# Fitting a nanobody to an archaeal DUF47 protein

The target is a DUF47 family protein from a Nitrososphaeria archaeon. Its site is a helical surface that mixes hydrophobic side chains with charged ones, and the binder is a 126-residue nanobody. All structures and binding effects here come from computation, and none has been measured.

Target sequence: MDRSPGDEGFVEAVIDFLVGVWFLLSEMANLLRRFSMSMEGDLRLHAALASNRLSLLAKNLEDGLSYLGADFLKILSFESLKKEYGTYMAEILEKMAEFLSAFSGRLKAPEAIDVGEEIREFEDAITIAINAFSRIREMVSEYRDDKRAALLTFLLNDLVSDLRLIGVRLQQAKYQLGIP

Starting nanobody: QVQLQESGGGLVQAGGSLTLSCAVSGLTFSDYAMGWFRQAPGKEREFVAAISSGDGSTYYTDSVKGRFTISRDNAKNTVFLQMNSLKPEDTAVYYCAATIFTGEVFSGFRSLIDYWGQGTQVTVSS

Computed backbone of the complex, before any changes:
Amino acid sequence: MDRSPGDEGFVEAVIDFLVGVWFLLSEMANLLRRFSMSMEGDLRLHAALASNRLSLLAKNLEDGLSYLGADFLKILSFESLKKEYGTYMAEILEKMAEFLSAFSGRLKAPEAIDVGEEIREFEDAITIAINAFSRIREMVSEYRDDKRAALLTFLLNDLVSDLRLIGVRLQQAKYQLGIP
Amino acid sequence: QVQLQESGGGLVQAGGSLTLSCAVSGLTFSDYAMGWFRQAPGKEREFVAAISSGDGSTYYTDSVKGRFTISRDNAKNTVFLQMNSLKPEDTAVYYCAATIFTGEVFSGFRSLIDYWGQGTQVTVSS
Repeated sequence: MDRSPGDEGFVEAVIDFLVGVWFLLSEMANLLRRFSMSMEGDLRLHAALASNRLSLLAKNLEDGLSYLGADFLKILSFESLKKEYGTYMAEILEKMAEFLSAFSGRLKAPEAIDVGEEIREFEDAITIAINAFSRIREMVSEYRDDKRAALLTFLLNDLVSDLRLIGVRLQQAKYQLGIP
Repeated sequence: QVQLQESGGGLVQAGGSLTLSCAVSGLTFSDYAMGWFRQAPGKEREFVAAISSGDGSTYYTDSVKGRFTISRDNAKNTVFLQMNSLKPEDTAVYYCAATIFTGEVFSGFRSLIDYWGQGTQVTVSS
């Protein structure tokens, strides 16, 4: 049975998409935590704070998804389920995973890390993510007949709002580290 | 300098058993989740099994549940795949893989896999 805009299929796809977002944010937070433990001084502090903010964001998203009855085991199927998502949501998850993979790869050579470039990479990723999540929020808000749509709108609003705050904190970190 | 070296492949009759091993060097093995993939001729590489680094949680694709068991020995830097009740459909090149992320990555987000082995052939005759 084909799914179309205005049925439960799109709302369920957004829920599954947000399970993917939750997973990738959690993995990013864990990676930053491991990285921070190998650093010293102000860089260590800023990396740990970024990890804590991402962990809290992921936890808040997890709680909202749990209330919606999300199936967190869907992450085990994401490679096979990409075709069931809209192309847009699948592309966003792939971009998030690619960013995380690239960041992880650079951390393997910590002596070659350019902190200014890393902060700029994160700022750019945050801008792209805010735009994407805002668009999905607008789309899901049109599903007024599905009672889950209102909570999904709140979760996406919170996600966007928290990402904006993280962006502000990255600007503050850049200034405090002496990075132009 | 990270190396993942599979061994234990070969020819086996349907209903038989085989144990694959993957010896890992050049990384802190206990920090890495390990997994197995397979690629049959003319098909895409597919997830088989994974084991997380911390709690040792295991994950399996549906077609191997109850027949295959993944395990790891951190003292030997080795991950294993015990394959029982083999079917001709299990014929493939089997690849070892490693990631610093959790084991769910192997079935969900393949771009997060850090390292791949060269593969070992498993052939199950009917």

The site includes the target's Phe23, Glu27, Arg34, Leu76, Glu79, Ala97 and Lys108, which the nanobody meets mainly through its CDR3 loop. Numbering runs sequentially along each chain, without an antibody numbering scheme. Every swap is in the nanobody, and each variant is built on and compared with the best design so far, the incumbent.

## 1. What does D31W do in CDR1?

D31W is predicted to weaken binding, so the starting design stays. Asp31 only grazes the target's Arg34, and tryptophan gets no closer. Losing a negative charge near arginine may matter, but such faint contacts do not settle the cause.

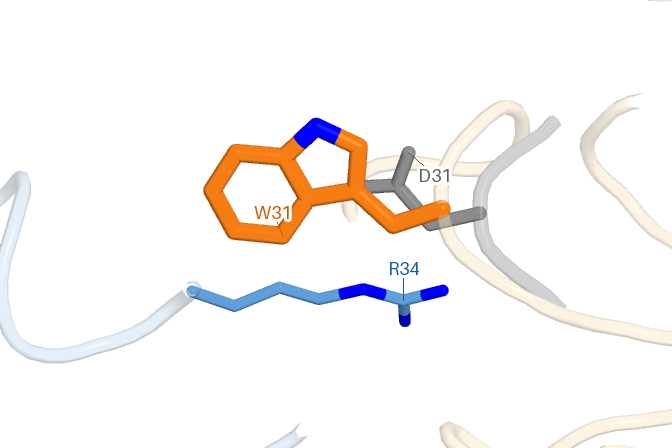
D31W beside the target's Arg34, with the old side chain gray, the new one orange and target residues blue. These views use one predicted model apiece and draw its polar contacts as dashes; the text goes by what most predictions agree on, which may be fewer bonds.

## 2. How does Y115Q fare in CDR3?

With Y115Q the modelled interaction gets weaker. Tyr115 lies against the target's Lys108 and hydrogen-bonds to it, while glutamine hardly reaches it. An aromatic face probably suits the lysine's long carbon chain and positive tip better than a flexible amide does.

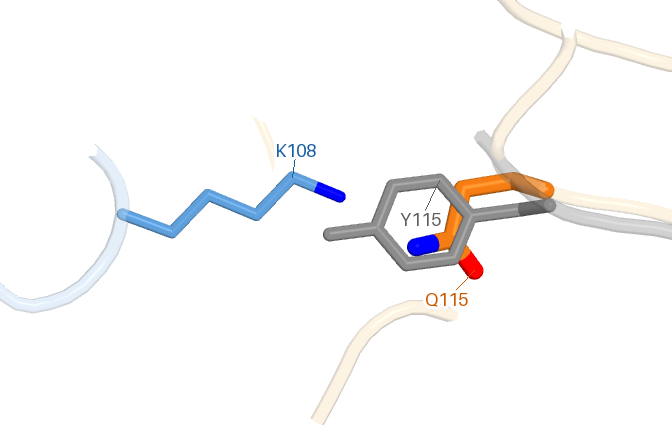
Y115Q and the target's Lys108.

## 3. What happens with R110P+L112F in CDR3?

R110P+L112F is predicted to weaken binding greatly, and the nanobody can no longer be placed reliably. In the incumbent, Arg110 makes a backbone hydrogen bond to the target's Glu79, and Leu112 nestles against the target's Ala97, Leu100 and Ser101. Proline has no backbone NH to donate, and phenylalanine may crowd the helix. Either could be responsible.

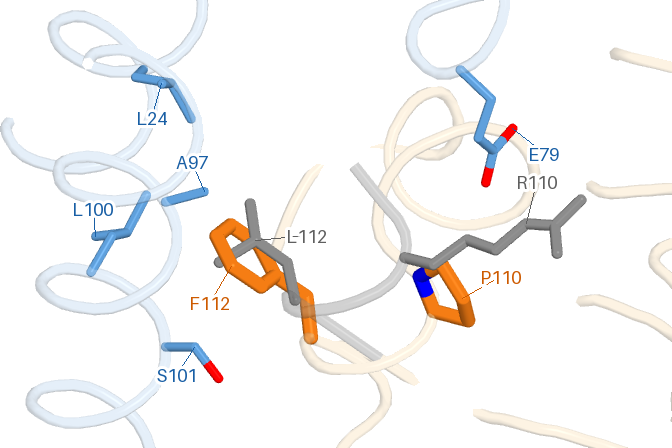
R110P+L112F with the target's Leu24, Glu79, Ala97, Leu100 and Ser101.

## 4. What comes of D31W+I100Q, in CDR1 and CDR3?

The modelled interaction gets much weaker with D31W+I100Q. Trp31 finds no lasting contact. Gln100 trades isoleucine's packing against the target's Arg34 for a backbone hydrogen bond to that residue and a hydrogen bond to the target's Ser104. Since D31W alone costs less, I100Q seems to add to the loss, perhaps because exposed polar bonds are a poor substitute for nonpolar contact.

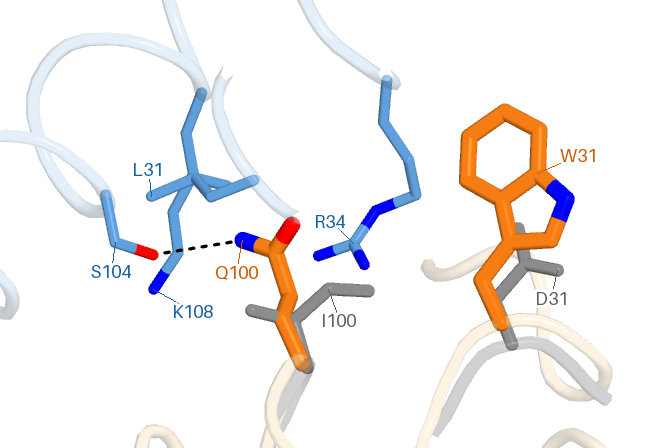
D31W+I100Q with the target's Leu31, Arg34, Ser104 and Lys108.

## 5. How does G108M+S111I change things in CDR3?

G108M+S111I is predicted to weaken binding. Gly108 skims the target's Ile75, Phe78 and Glu79, whereas methionine presses on the target's Phe23 and Leu76. Ile111 keeps serine's backbone bond to the target's Ser101 and adds contact with Ala97 and Glu98 on that helix.

However, the nanobody's Tyr59 and Glu104 both lose the target's Leu76, and Glu104 also leaves Ile75. The added bulk may be displacing existing contacts, though the two swaps cannot be judged separately.

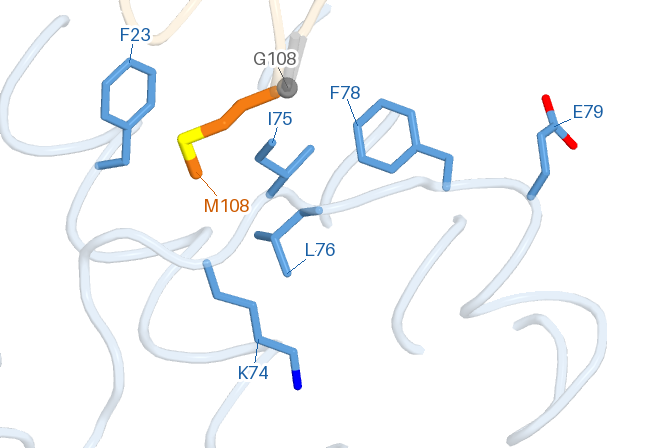
G108M with the target's Phe23, Ile75, Leu76, Phe78 and Glu79.

## 6. What follows from G108A+Y115W in CDR3?

G108A+Y115W is predicted to strengthen binding, and this variant becomes the incumbent. Alanine's methyl group settles against the target's Ile75, which the nanobody's Glu104 gives up, and the nanobody's Phe109 gains contact with the target's Ala97. Trp115 still covers the target's Lys108, without tyrosine's hydrogen bond.

Alanine may fill a small gap and steady the loop, while tryptophan supplies a broad aromatic face. The gain belongs to the pair, since neither swap is tried alone.

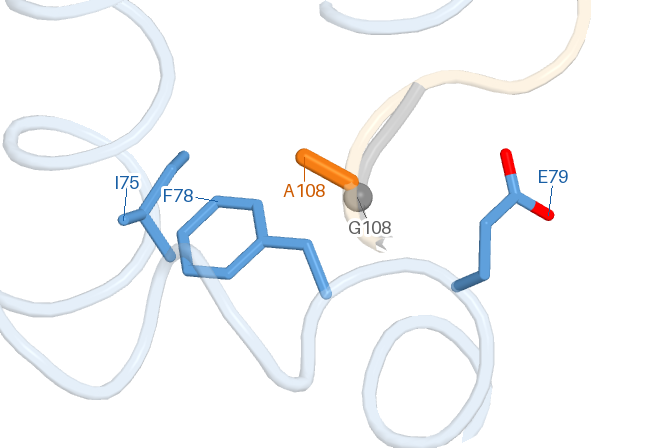
G108A with the target's Ile75, Phe78 and Glu79.

## 7. What is the effect of Y59H in CDR2?

The modelled interaction gets stronger with Y59H, which joins G108A+Y115W in the incumbent. Tyrosine and histidine both rest against the target's Leu76. The smaller ring may fit more comfortably, but the contacts do not explain the gain.

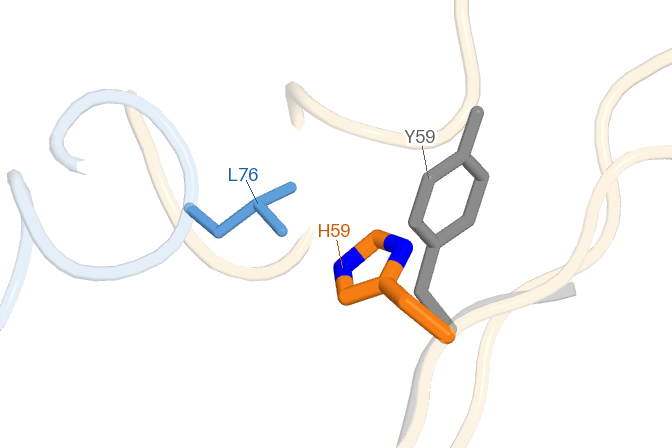
Y59H and the target's Leu76.

## 8. How does CDR3 take F101L+S107F?

F101L+S107F is predicted to weaken binding sharply, leaving no dependable model of the complex. The incumbent's Phe101 spans the target's Glu27, Leu31, Leu100 and Ser104. Its Ser107 hydrogen-bonds to the backbones of the target's Leu76 and Glu79. Leucine may underfill the first site, and phenylalanine, which has no hydroxyl, may overfill the second.

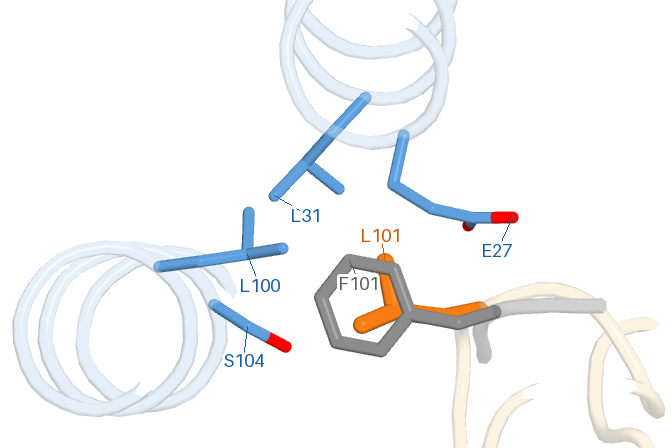
F101L with the target's Glu27, Leu31, Leu100 and Ser104.

## 9. What does I100W bring to CDR3?

I100W makes the modelled interaction weaker. Tryptophan keeps isoleucine's contact with the target's Arg34, adds a backbone hydrogen bond to it and reaches the target's Leu31. These extra contacts do not account for the loss. A compact, branched side chain may simply hold this part of the loop in better shape.

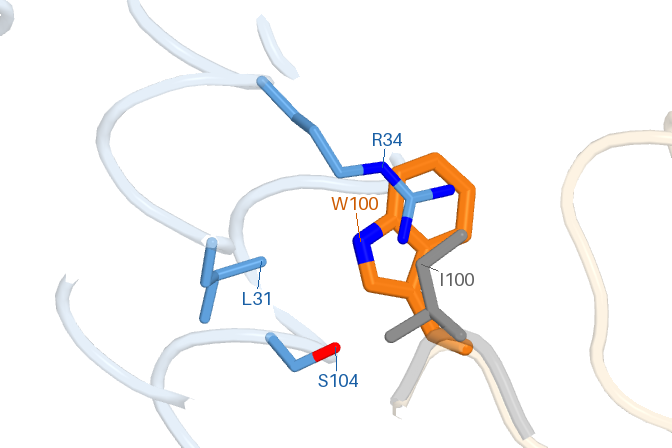
I100W with the target's Leu31, Arg34 and Ser104.

## 10. What happens with S107D in CDR3?

S107D is predicted to weaken binding substantially. Aspartate loses serine's bonds to the target's Leu76 and Glu79 and merely brushes the target's Ser77. The nanobody's Ala108 and Arg110, both backbone-bonded to Glu79 in the incumbent, let go as well.

A carboxylate cannot donate a hydrogen bond as a hydroxyl does, and it brings negative charge close to a glutamate. Serine appears to hold this whole stretch of loop in place.

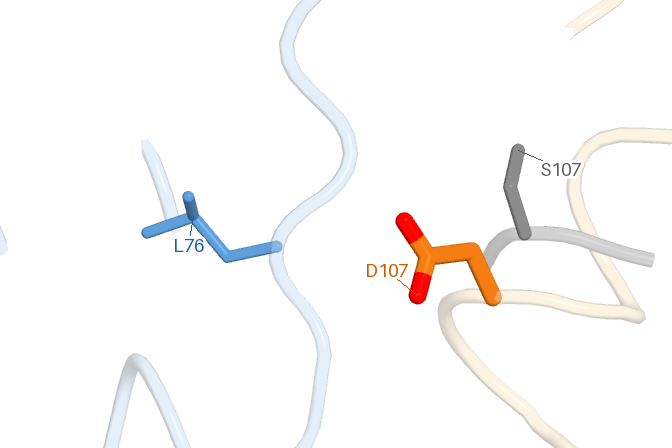
S107D and the target's Leu76.

## 11. How does F101N fare in CDR3?

The modelled interaction becomes far weaker with F101N. Asparagine still meets the target's Glu27 but loses its Leu31, Leu100 and Ser104. This lone swap suggests that a large hydrophobic ring is needed to cover the leucines and bridge the two helices.

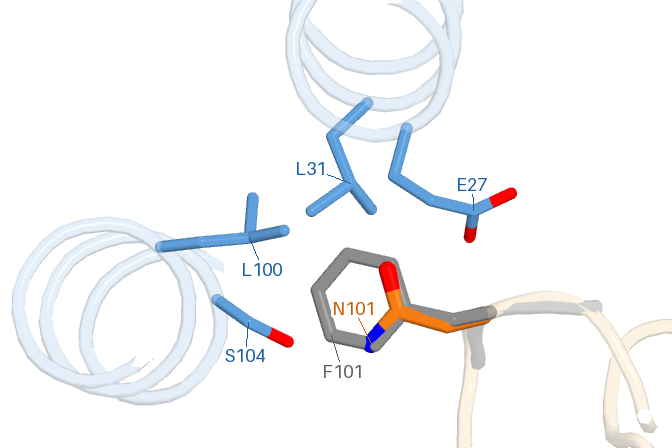
F101N with the target's Glu27, Leu31, Leu100 and Ser104.

## 12. What comes of I100T+S107L in CDR3?

I100T+S107L is predicted to weaken binding markedly. Threonine only skims the target's Arg34, where isoleucine makes firm contact. Leu107 hovers near the target's Ile75 through Phe78 without serine's hydrogen bonds, and the nanobody's Ala108 and Arg110 again release the target's Glu79. The resemblance to S107D points toward position 107, although threonine may contribute.

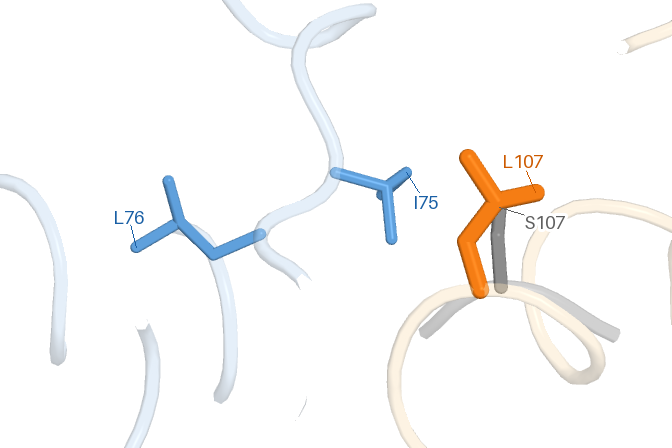
S107L with the target's Ile75 and Leu76.

## 13. What does S111R do in CDR3?

S111R leaves predicted binding about the same, and the incumbent stays. Ser111 hydrogen-bonds to the target's Glu94. Arginine forms salt bridges with the target's Glu94 and Glu98, lies along their helix and keeps the backbone bond to the target's Ser101.

Meanwhile, the nanobody's Phe109 loses the target's Ala97. That loss, or the cost of stripping water from charged groups, may cancel the benefit.

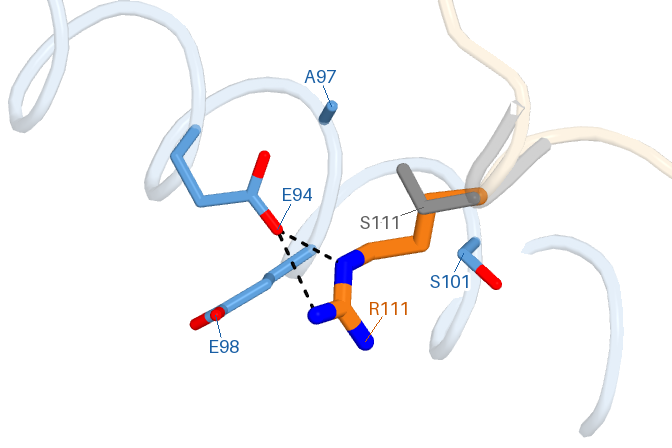
S111R with the target's Glu94, Ala97, Glu98 and Ser101.

## 14. What follows from F101H+A108G in CDR3?

With F101H+A108G the modelled interaction gets much weaker. His101 hydrogen-bonds to the target's Glu27 and still touches its Leu100, but loses its Leu31 and Ser104. The nanobody's Thr102 also loses its side-chain hold on Glu27.

Gly108 gives up alanine's packing against the target's Ile75 and its backbone bond to the target's Glu79, and the nanobody's Ser107 loses its Glu79 bond too. A smaller, more polar ring and a looser loop could both contribute.

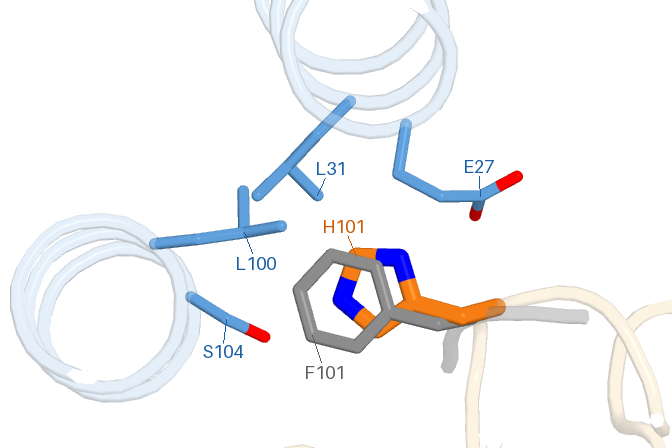
F101H with the target's Glu27, Leu31, Leu100 and Ser104.

## 15. How does CDR3 take T102N+L112I?

T102N+L112I is predicted to weaken binding severely, and the nanobody's placement becomes uncertain. Thr102 grips the target's Glu27 through both backbone and side chain, a geometry asparagine may not reproduce. Isoleucine branches closer to the backbone than Leu112 and may fit poorly against the target's Ala97, Leu100 and Ser101. Neither explanation is tested separately.

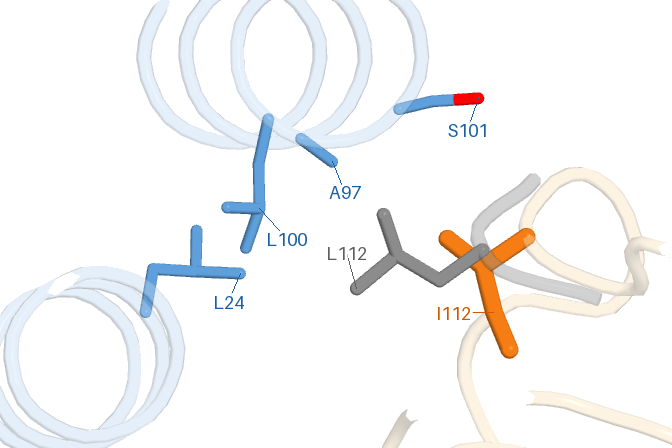
L112I, with the variant laid onto the earlier design's pose, beside the target's Leu24, Ala97, Leu100 and Ser101.

## 16. What is the effect of H59V in CDR2?

H59V is predicted to weaken binding. Valine scarcely reaches the target's Leu76, which both histidine and tyrosine contact, so it is probably too short. The nanobody's Ser107 picks up packing against Leu76, but its Ala108 loses the bond to the target's Glu79 and its Phe109 leaves the target's Ala97.

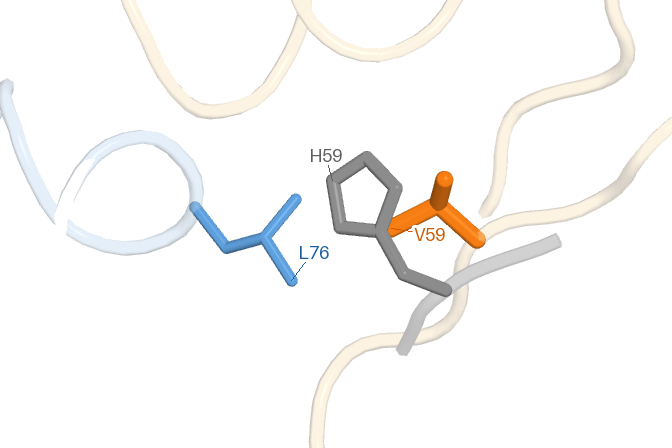
H59V and the target's Leu76.

## 17. What happens with Y32F+S107H, in CDR1 and CDR3?

The modelled interaction gets far weaker with Y32F+S107H. Tyr32 has only a faint contact with the target's Lys108, and phenylalanine has none that persists. His107 keeps a hydrogen bond to the backbone of the target's Leu76, yet it and the nanobody's Ala108 lose their bonds to the target's Glu79. The nanobody's His59 also comes away from Leu76. Serine's small size may matter as much as its hydrogen bonding, though Y32F could share the blame.

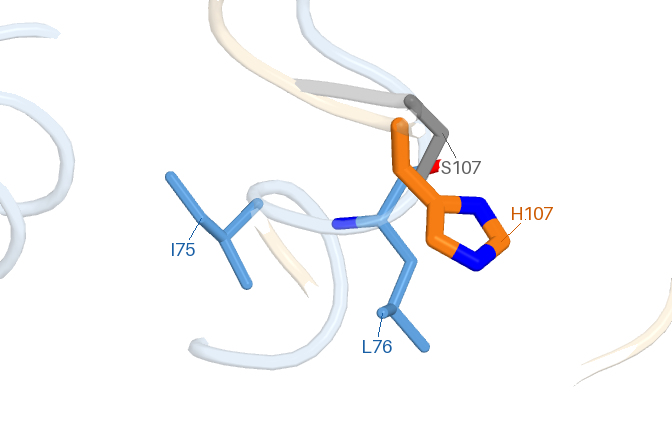
S107H with the target's Ile75 and Leu76.

## Which design comes out ahead?

The best design carries Y59H+G108A+Y115W. It is predicted to bind more strongly than the starting nanobody, and its interface is modelled with confidence.

Final nanobody: QVQLQESGGGLVQAGGSLTLSCAVSGLTFSDYAMGWFRQAPGKEREFVAAISSGDGSTHYTDSVKGRFTISRDNAKNTVFLQMNSLKPEDTAVYYCAATIFTGEVFSAFRSLIDWWGQGTQVTVSS

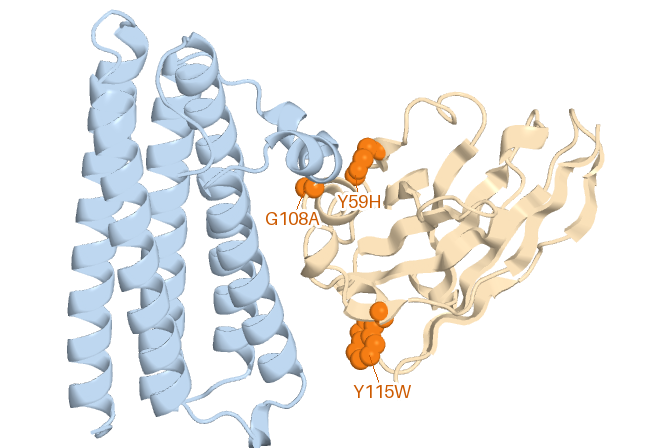
The whole final complex, with the target pale blue, the nanobody pale orange and the side chains that differ from the start as orange spheres.

## What does this target want from a binder?

The predictions favor a CDR3 that combines hydrophobic cover with close backbone bonding. The clearest needs are a large nonpolar ring at nanobody position 101, over the target's Leu31 and Leu100, and a small hydroxyl at 107. That serine bonds to the backbone of the target's Leu76 and seems to position the loop against Glu79.

Around these, the favored design has compact, hydrophobic Ile100 against the target's Arg34, small Ala108 against Ile75, His59 against Leu76, and an aromatic side chain at 115 against Lys108. Position 111 accepts serine or arginine.

The nanobody's Thr102, Arg110 and Leu112 are worth keeping, although they change only in pairs. Other contacts go untested: the nanobody's Phe109 lies among the target's Phe23, Leu24, Phe78, Leu93 and Ala97, and the nanobody's Asp114 and framework Glu44 form salt bridges with the target's Lys108 and Lys83, respectively.

The predictions argue against smaller polar side chains at 101, bulk or negative charge at 107, valine at 59, glutamine at 115 and tryptophan at 31 or 100. Extra contacts alone do not ensure stronger predicted binding, especially when they displace those already there.